# A minibinder against a Parcubacteria DNA polymerase III delta protein

A tryptophan on one of the target's helices offered its broad indole ring to the starting design, a helical minibinder of 71 residues. The target was a DNA polymerase III delta N-terminal domain-containing protein from the Parcubacteria group. All structures and changes in binding described here were computed, not measured.

Target sequence: MLSVFLGTDTKKALVAVNAAAQKLKVAVVRASDASSVEDVRAALAGGGMFSEKRVVVLDRISDNRETWQIVIDALPLLAKQTDMYFMYEEKADAATKKLLQKYADTVEIFDAPKSAKPRPTVFALVDYMRVGDKKKLWVGYQQELAIGNAPEAIHGTLFWGVKQALLAARSVQDVQRSRRLLAELAELPHVSRRKGEELEYALERFILSEV

Starting binder: MSVRRFIRHLIEEAEERGDEERADLLEAIARVLKRAEDRGVISPGTVEVIEDAIEDMPELRELFREFVRKR

A model of the two together, with the target as the first chain:
Amino acid sequence: MLSVFLGTDTKKALVAVNAAAQKLKVAVVRASDASSVEDVRAALAGGGMFSEKRVVVLDRISDNRETWQIVIDALPLLAKQTDMYFMYEEKADAATKKLLQKYADTVEIFDAPKSAKPRPTVFALVDYMRVGDKKKLWVGYQQELAIGNAPEAIHGTLFWGVKQALLAARSVQDVQRSRRLLAELAELPHVSRRKGEELEYALERFILSEV
Amino acid sequence: MSVRRFIRHLIEEAEERGDEERADLLEAIARVLKRAEDRGVISPGTVEVIEDAIEDMPELRELFREFVRKR
């Protein structure tokens, strides 16, 4: 039996997967893109008639092309097994979605909201930058990228945030810091183009070196 | 054991005890390491942040140092 969870909201999707797996009250076998071919094949082989009942969680295997192909080839068998297989993937192309819909008992979608307005979590990055919390800023940046927020949108939010900090600055040190960060952010898209570097990596470098 | 497989294990442990901040950190590290594997390079600044962030995780630190050495 196969249940598929798709979408860019990884946190919500994995909460749902883990809750569904725990509800079955059996041993949980986990495989991911970091699992070996041997481990993935063992997970897909089912429990056999000599094994205790189990549930298998296949977590973002598609990030590993070799083991993903093994999973894809096994879909008809997974659909027929009595053990429950939970699959989570962030993305799937149309051909893959069609295969998953063919063999899965359920397919649930967990996409991040697609809104023209910035999310509250992206504004938290401004606060982290303002206080100089490089680690929280870096983590938050990676989270925004993971749910599909464009580097250009994140850059715009940080640029706006530094402008607000400059307007609110009361000390010479805060003014000088805000002006430096503003100049760095203003140059970043141009530097990225001149170096042939994607803005995603240029913005990460800014976070790590200037904040 | 690979550094990314070990990180997945640590994420599971953090989630089981409700440590959302640690789970978020480890997930961000996992994504960055996947990108570094794909590109064959990891910047010195990124290495520094990760080393600082995992200072209290000795097994992960050892695996990460090996990961960096190969890049």
């Amino acid at each position: 039996m196969l249940s598929v969870f798709l979408g860019t909201d990884t946190k919500k999707a994995l909460v749902a997967v883990n809750a569904a797996a725990q509800k079955l009250k059996v041993a949980v076998v986990r495989a991911s893109d970091a699992s070996s071919v041997e481990d993935v094949r063992a997970a897909l082989a089912g429990g056999g008639m000599f094994s205790e009942k189990r549930v298998v969680v296949l977590d973002r295997i598609s990030d590993n092309r070799e083991t993903w192909q093994i999973v894809i080839d096994a879909l008809p068998l997974l659909a027929k097994q009595t053990d429950m297989y939970f699959m989570y993937e962030e993305k799937a192309d149309a051909a893959t979605k069609k295969l998953l819909q063919k063999y899965a008992d359920t397919v649930e979608i967990f996409d991040a909201p697609k809104s023209a307005k910035p999310r509250p979590t992206v504004f938290a990055l401004v606060d982290y930058m303002r206080v100089g919390d490089k680690k929280k800023l870096w983590v938050g940046y990676q989270q925004e990228l993971a749910i599909g927020n464009a580097p250009e949108a994140i850059h715009g939010t940080l640029f706006w945030g530094v402008k607000q900090a400059l307007l609110a600055a009361r000390s010479v040190q805060d003014v000088q810091r805000s002006r430096r960060l503003l100049a760095e952010l203003a140059e970043l898209p141009h530097v990225s183009r001149r170096k042939g570097e994607e803005l995603e990596y240029a913005l990460e470098r800014f976070i790590l070196s200037e904040v | 054991m690979s550094v990314r497989r070990f990180i997945r294990h640590l994420i599971e442990e953090a989630e089981e005890r409700g440590d959302e901040e640690r789970a978020d950190l480890l997930e961000a590290i996992a994504r960055v390491l996947k990108r570094a594997e794909d590109r064959g390079v990891i910047s010195p600044g990124t290495v520094e942040v990760i080393e600082d962030a995992i200072e209290d995780m000795p097994e992960l630190r050892e695996l990460f140092r090996e990961f960096v050495r190969k890049r």

Each mutant of the binder was made from, and compared with, the baseline, meaning the best design up to that point.

## Helix 2 and its neighbors

The first mutant combined E27Q and A28M on helix 2. E27 had formed a salt bridge with target R60, and A28 had rested against target W138 and Q142. Predicted affinity fell sharply, and the model found no reliable binding position. Methionine may have crowded a spot suited to alanine, although its effect could not be separated from the loss of charge.

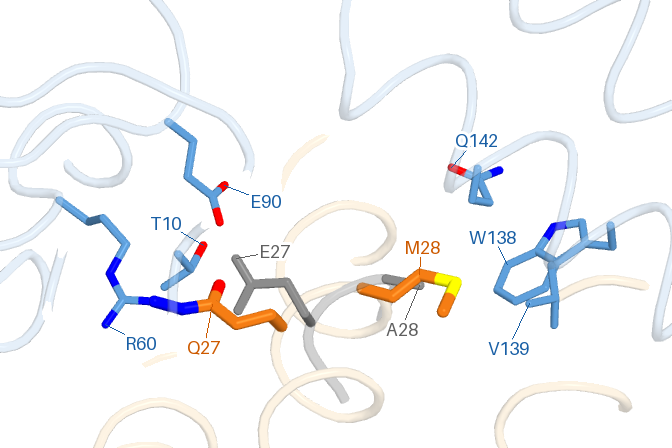
A28M and E27Q near target R60, W138 and Q142, with old side chains in gray, new ones in orange and target residues in blue. Each close-up shows one of several predicted models, with close polar atoms joined by dashes; the discussion ignores those that don't recur across predictions.

R8N and I50K changed helices 1 and 3. R8 had paired with target D33 while lying near the like-charged target R60, and I50 had grazed target W138. The pair was predicted to destabilize the complex and was dropped. The binder's placement became uncertain, perhaps through losing the salt bridge or putting a charge at a hydrophobic position.

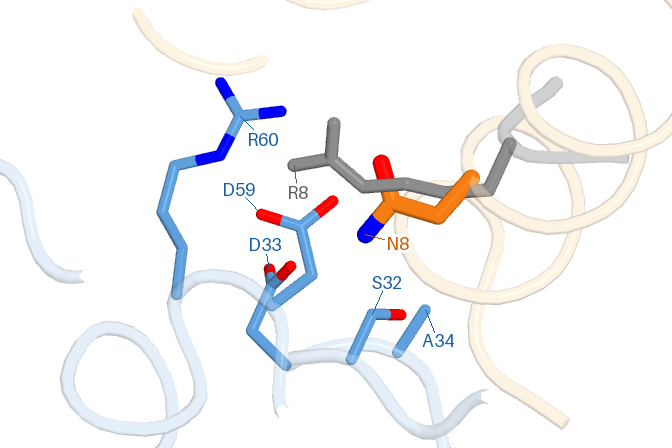
R8N near target D33, D59 and R60, with the mutant laid onto the earlier pose.

E27W and V32K replaced the glutamate paired with target R60 and a valine lying against target W138 and Q142. Predicted affinity was about the same, so the starting design remained the baseline. In a shifted pose, W27 met target Q142, Q143 and A146, while K32 kept valine's partners and formed a salt bridge with target E204. Helix 1 lost its links to target R30 and D39, which may have offset these gains.

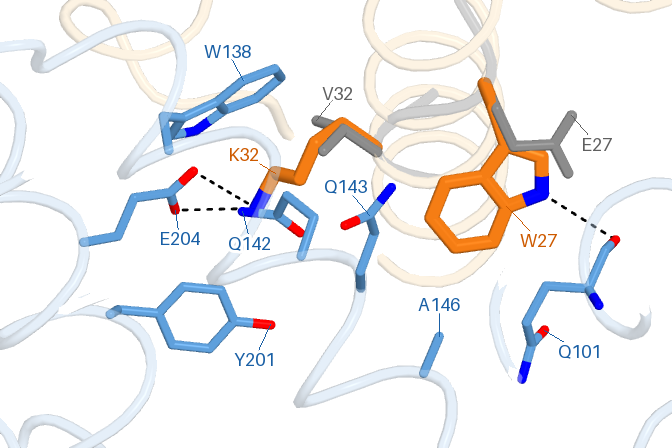
E27W and V32K among target W138, Q142, Q143, A146 and E204, with the old binder laid onto the new pose.

R31F replaced a helix 2 arginine that had hydrogen-bonded to target T10, paired with target E90, touched target A146 and sat near target R60. The mutation was expected to enhance affinity, and it entered the baseline. F31 settled against target L145 and A146, while helix 1 lost salt bridges to target D33 and D39. Covering a nonpolar patch and removing a repulsion probably outweighed the polar contacts given up.

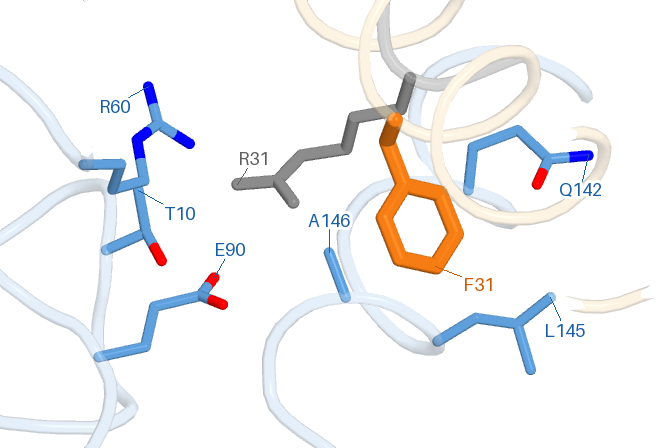
R31F with target T10, R60, E90, L145 and A146.

D24Y altered a helix 2 residue that by then only brushed target V139 and Q143. Predicted affinity was lower, and aspartate stayed. Y24 lay against target P120, V139 and Q143 and made a backbone hydrogen bond with the last of these. The added contacts did not explain the decline.

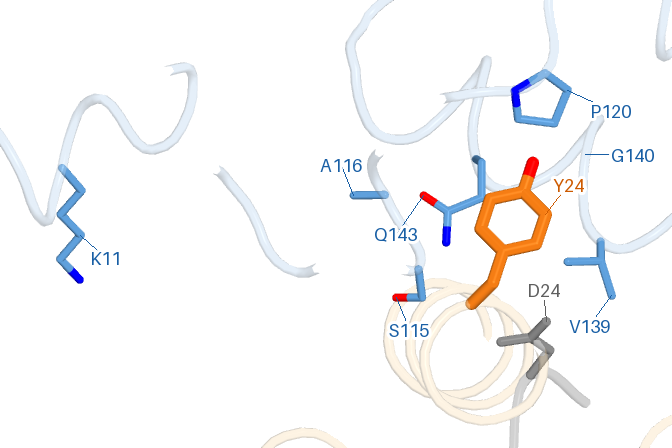
D24Y beside target P120, V139 and Q143.

## Helix 3 and the surface around target L208

G45E came together with K70R. G45, on helix 3, had scarcely reached target L208, and K70, on helix 4, had no lasting target contact. Predicted affinity rose, and both mutations were carried forward. E45 leaned on target R205 and L208, and binder R39 gained a salt bridge with target E198. R70 remained unengaged, making E45 the likelier contributor, though neither mutation was tested alone.

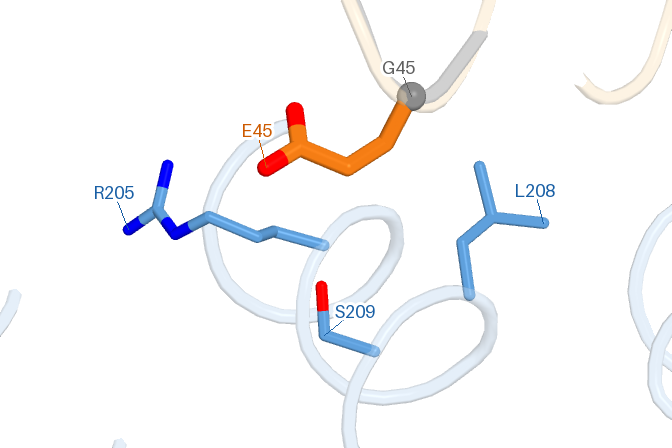
G45E beside target R205, L208 and S209, with the old binder laid onto the new pose.

V49F enlarged a helix 3 side chain that had touched target W138 and L208. It was predicted to stabilize the complex and joined the baseline. F49 kept both partners and also reached target K135, while binder E45 lost touch with target L208. The ring probably filled the space beside the tryptophan more completely than valine had.

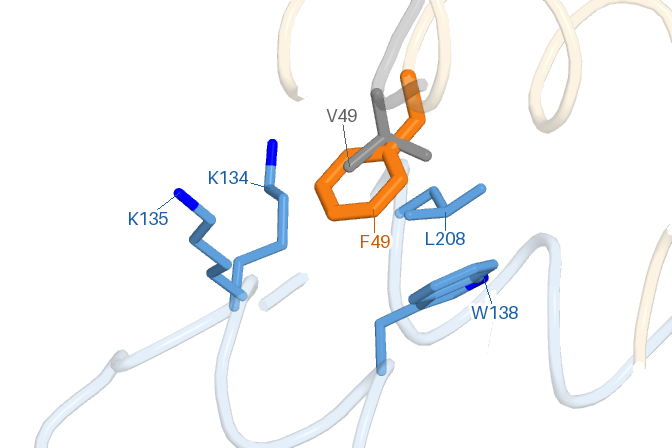
V49F among target K134, K135, W138 and L208.

## The N-terminal end of helix 2

E27L replaced a glutamate that had no persistent target partner in this baseline. Predicted affinity hardly moved, and the mutation was not kept. L27 met target Q101 and K102, and binder E15 and D24 formed salt bridges with target K102 and K98, respectively. These contacts outside the main site apparently added little.

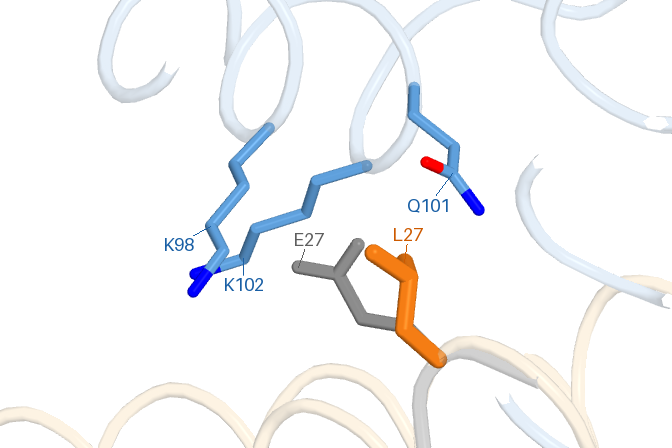
E27L near target K98, Q101 and K102, with the old binder laid onto the new pose.

E20N removed another charge that lacked a steady partner. The mutant was predicted to bind about as well as the baseline, which stayed in place. N20 only grazed target K117, probably too lightly to matter.

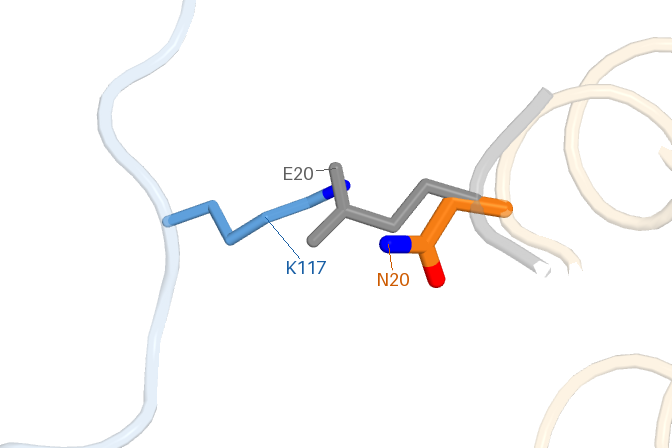
E20N near target K117.

L25M exchanged a leucine resting on target K135 for a longer, more flexible side chain. The swap was expected to leave affinity much the same and was set aside. M25 reached target W138 and V139 as well as K135, but the cost of ordering methionine may have cancelled the extra packing.

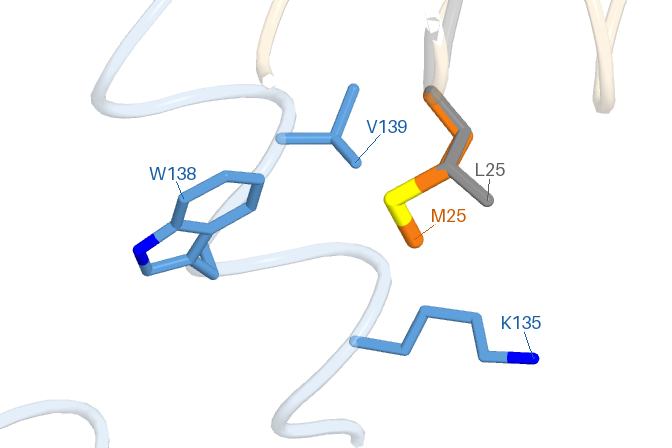
L25M beside target K135, W138 and V139, with the old binder laid onto the new pose.

E27R reversed the charge of the unpartnered glutamate. Predicted affinity held level, and the baseline was retained. R27 found no lasting contact either, which suggested that charge mattered little here.

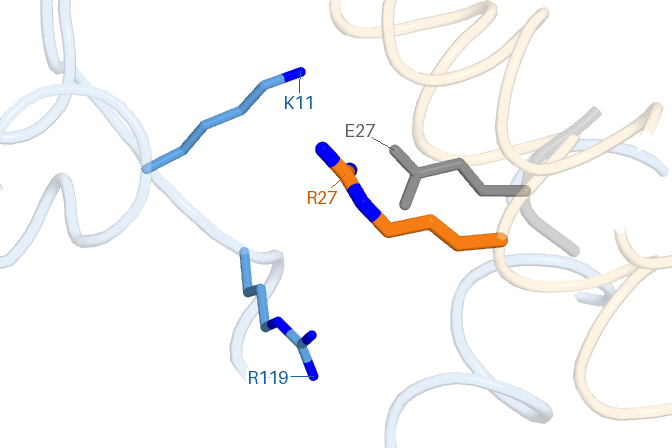
E27R with target K11 and R119.

D24K reversed the charge of the aspartate that skimmed target V139 and Q143. No appreciable change in affinity was predicted, so D24 remained. K24 touched the same residues just as lightly, probably leaving its charge in solvent.

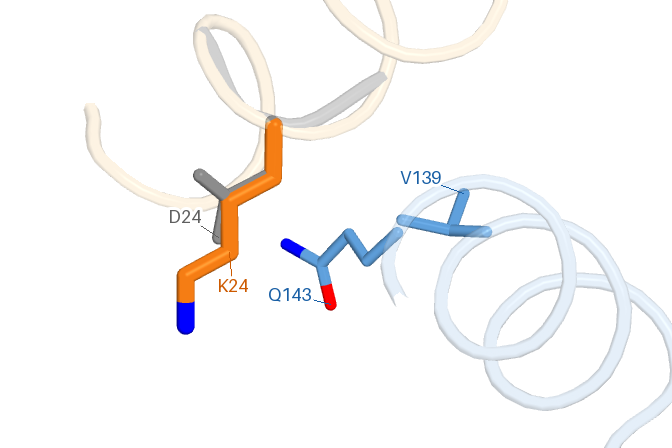
D24K near target V139 and Q143, with the old binder laid onto the new pose.

## Along the target-facing side of helix 2

V32N put a polar amide where valine had contacted target W138 and Q142. Predicted affinity stayed close to the baseline, and valine was kept. N32 held those contacts and hydrogen-bonded to target E204. However, binder R35 lost target Y201 and E204, and binder R39 lost target E198, so the exchange may have been roughly even.

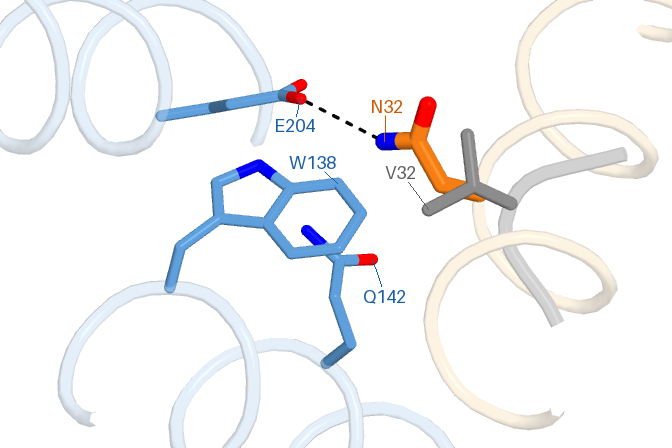
V32N with target W138, Q142 and E204.

R35H was paired with E45Y on helix 3. R35 had formed salt bridges with target E200 and E204 and lain against target Y201, while E45 had rested on target R205. The pair was expected to reduce affinity greatly and was discarded. The pose shifted, leaving H35 in faint contact with target E200 and Y45 against target R205 and S209. A short, mostly neutral histidine probably could not replace arginine at this acidic patch, though the tyrosine may also have contributed.

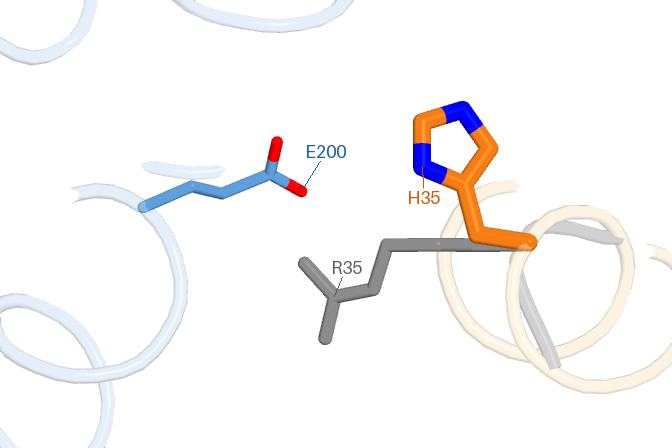
R35H near target E200, with the old binder laid onto the new pose.

F31Y added a hydroxyl to the ring covering target L145 and A146. Predicted affinity was essentially unchanged, and phenylalanine stayed. Y31 covered the same patch and also met target Q142, suggesting that the ring mattered more than the hydroxyl.

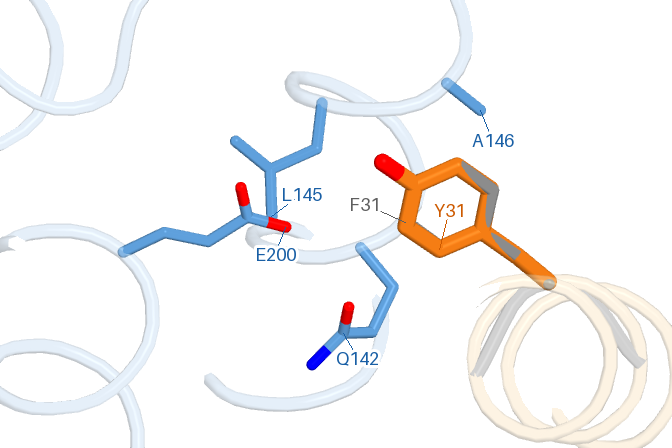
F31Y with target Q142, L145 and A146, with the old binder laid onto the new pose.

D24L placed a hydrophobic side chain where aspartate had lightly touched target V139 and Q143. The complex was predicted to be about as stable as before, and the mutation was not adopted. L24 made the same glancing contacts and presumably buried little surface.

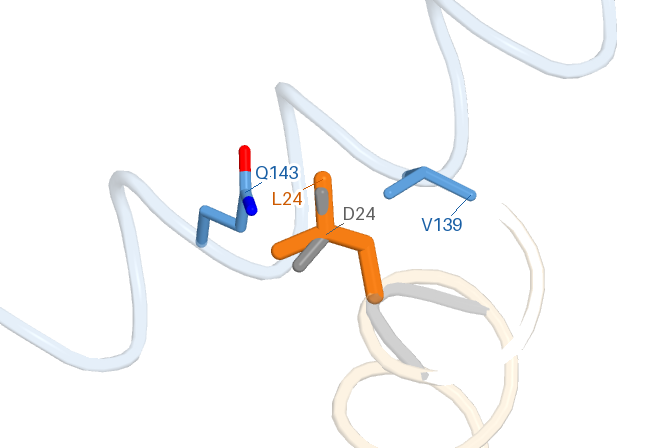
D24L near target V139 and Q143, with the old binder laid onto the new pose.

## The whole interface

The best design carried R31F, G45E, V49F and K70R. Its predicted affinity was far higher than that of the starting binder, and its interface was modelled with confidence.

Final binder: MSVRRFIRHLIEEAEERGDEERADLLEAIAFVLKRAEDRGVISPETVEFIEDAIEDMPELRELFREFVRRR

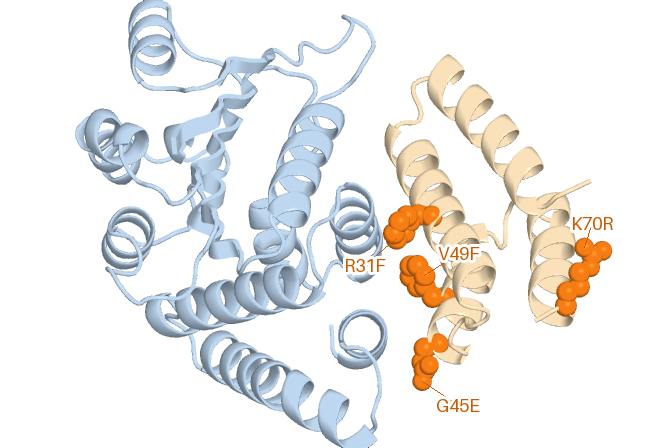
The final complex, with the target in pale blue, the binder in pale orange and side chains that differ from the start as orange spheres.

The predictions favored a nonpolar surround for target W138, supplied by binder A28, I29, V32, F49 and I50. Phenylalanine was preferred to valine at binder position 49, and either phenylalanine or tyrosine at position 31 suited target L145 and A146. Beside this patch, binder R35 and R39 lay on target Y201 and together paired with target E198, E200 and E204. Binder E45 rested on target R205, and binder T46 hydrogen-bonded to target E204.

The predictions disfavored tyrosine at binder position 24 and the pairs E27Q with A28M, R8N with I50K, and R35H with E45Y. Although those pairs were not separated, the cautious reading was to keep position 28 small, position 50 hydrophobic and position 35 long and positively charged. The other single mutations at binder positions 20, 24, 25, 27 and 32 were tolerated but brought no predicted gain, even when they added contacts.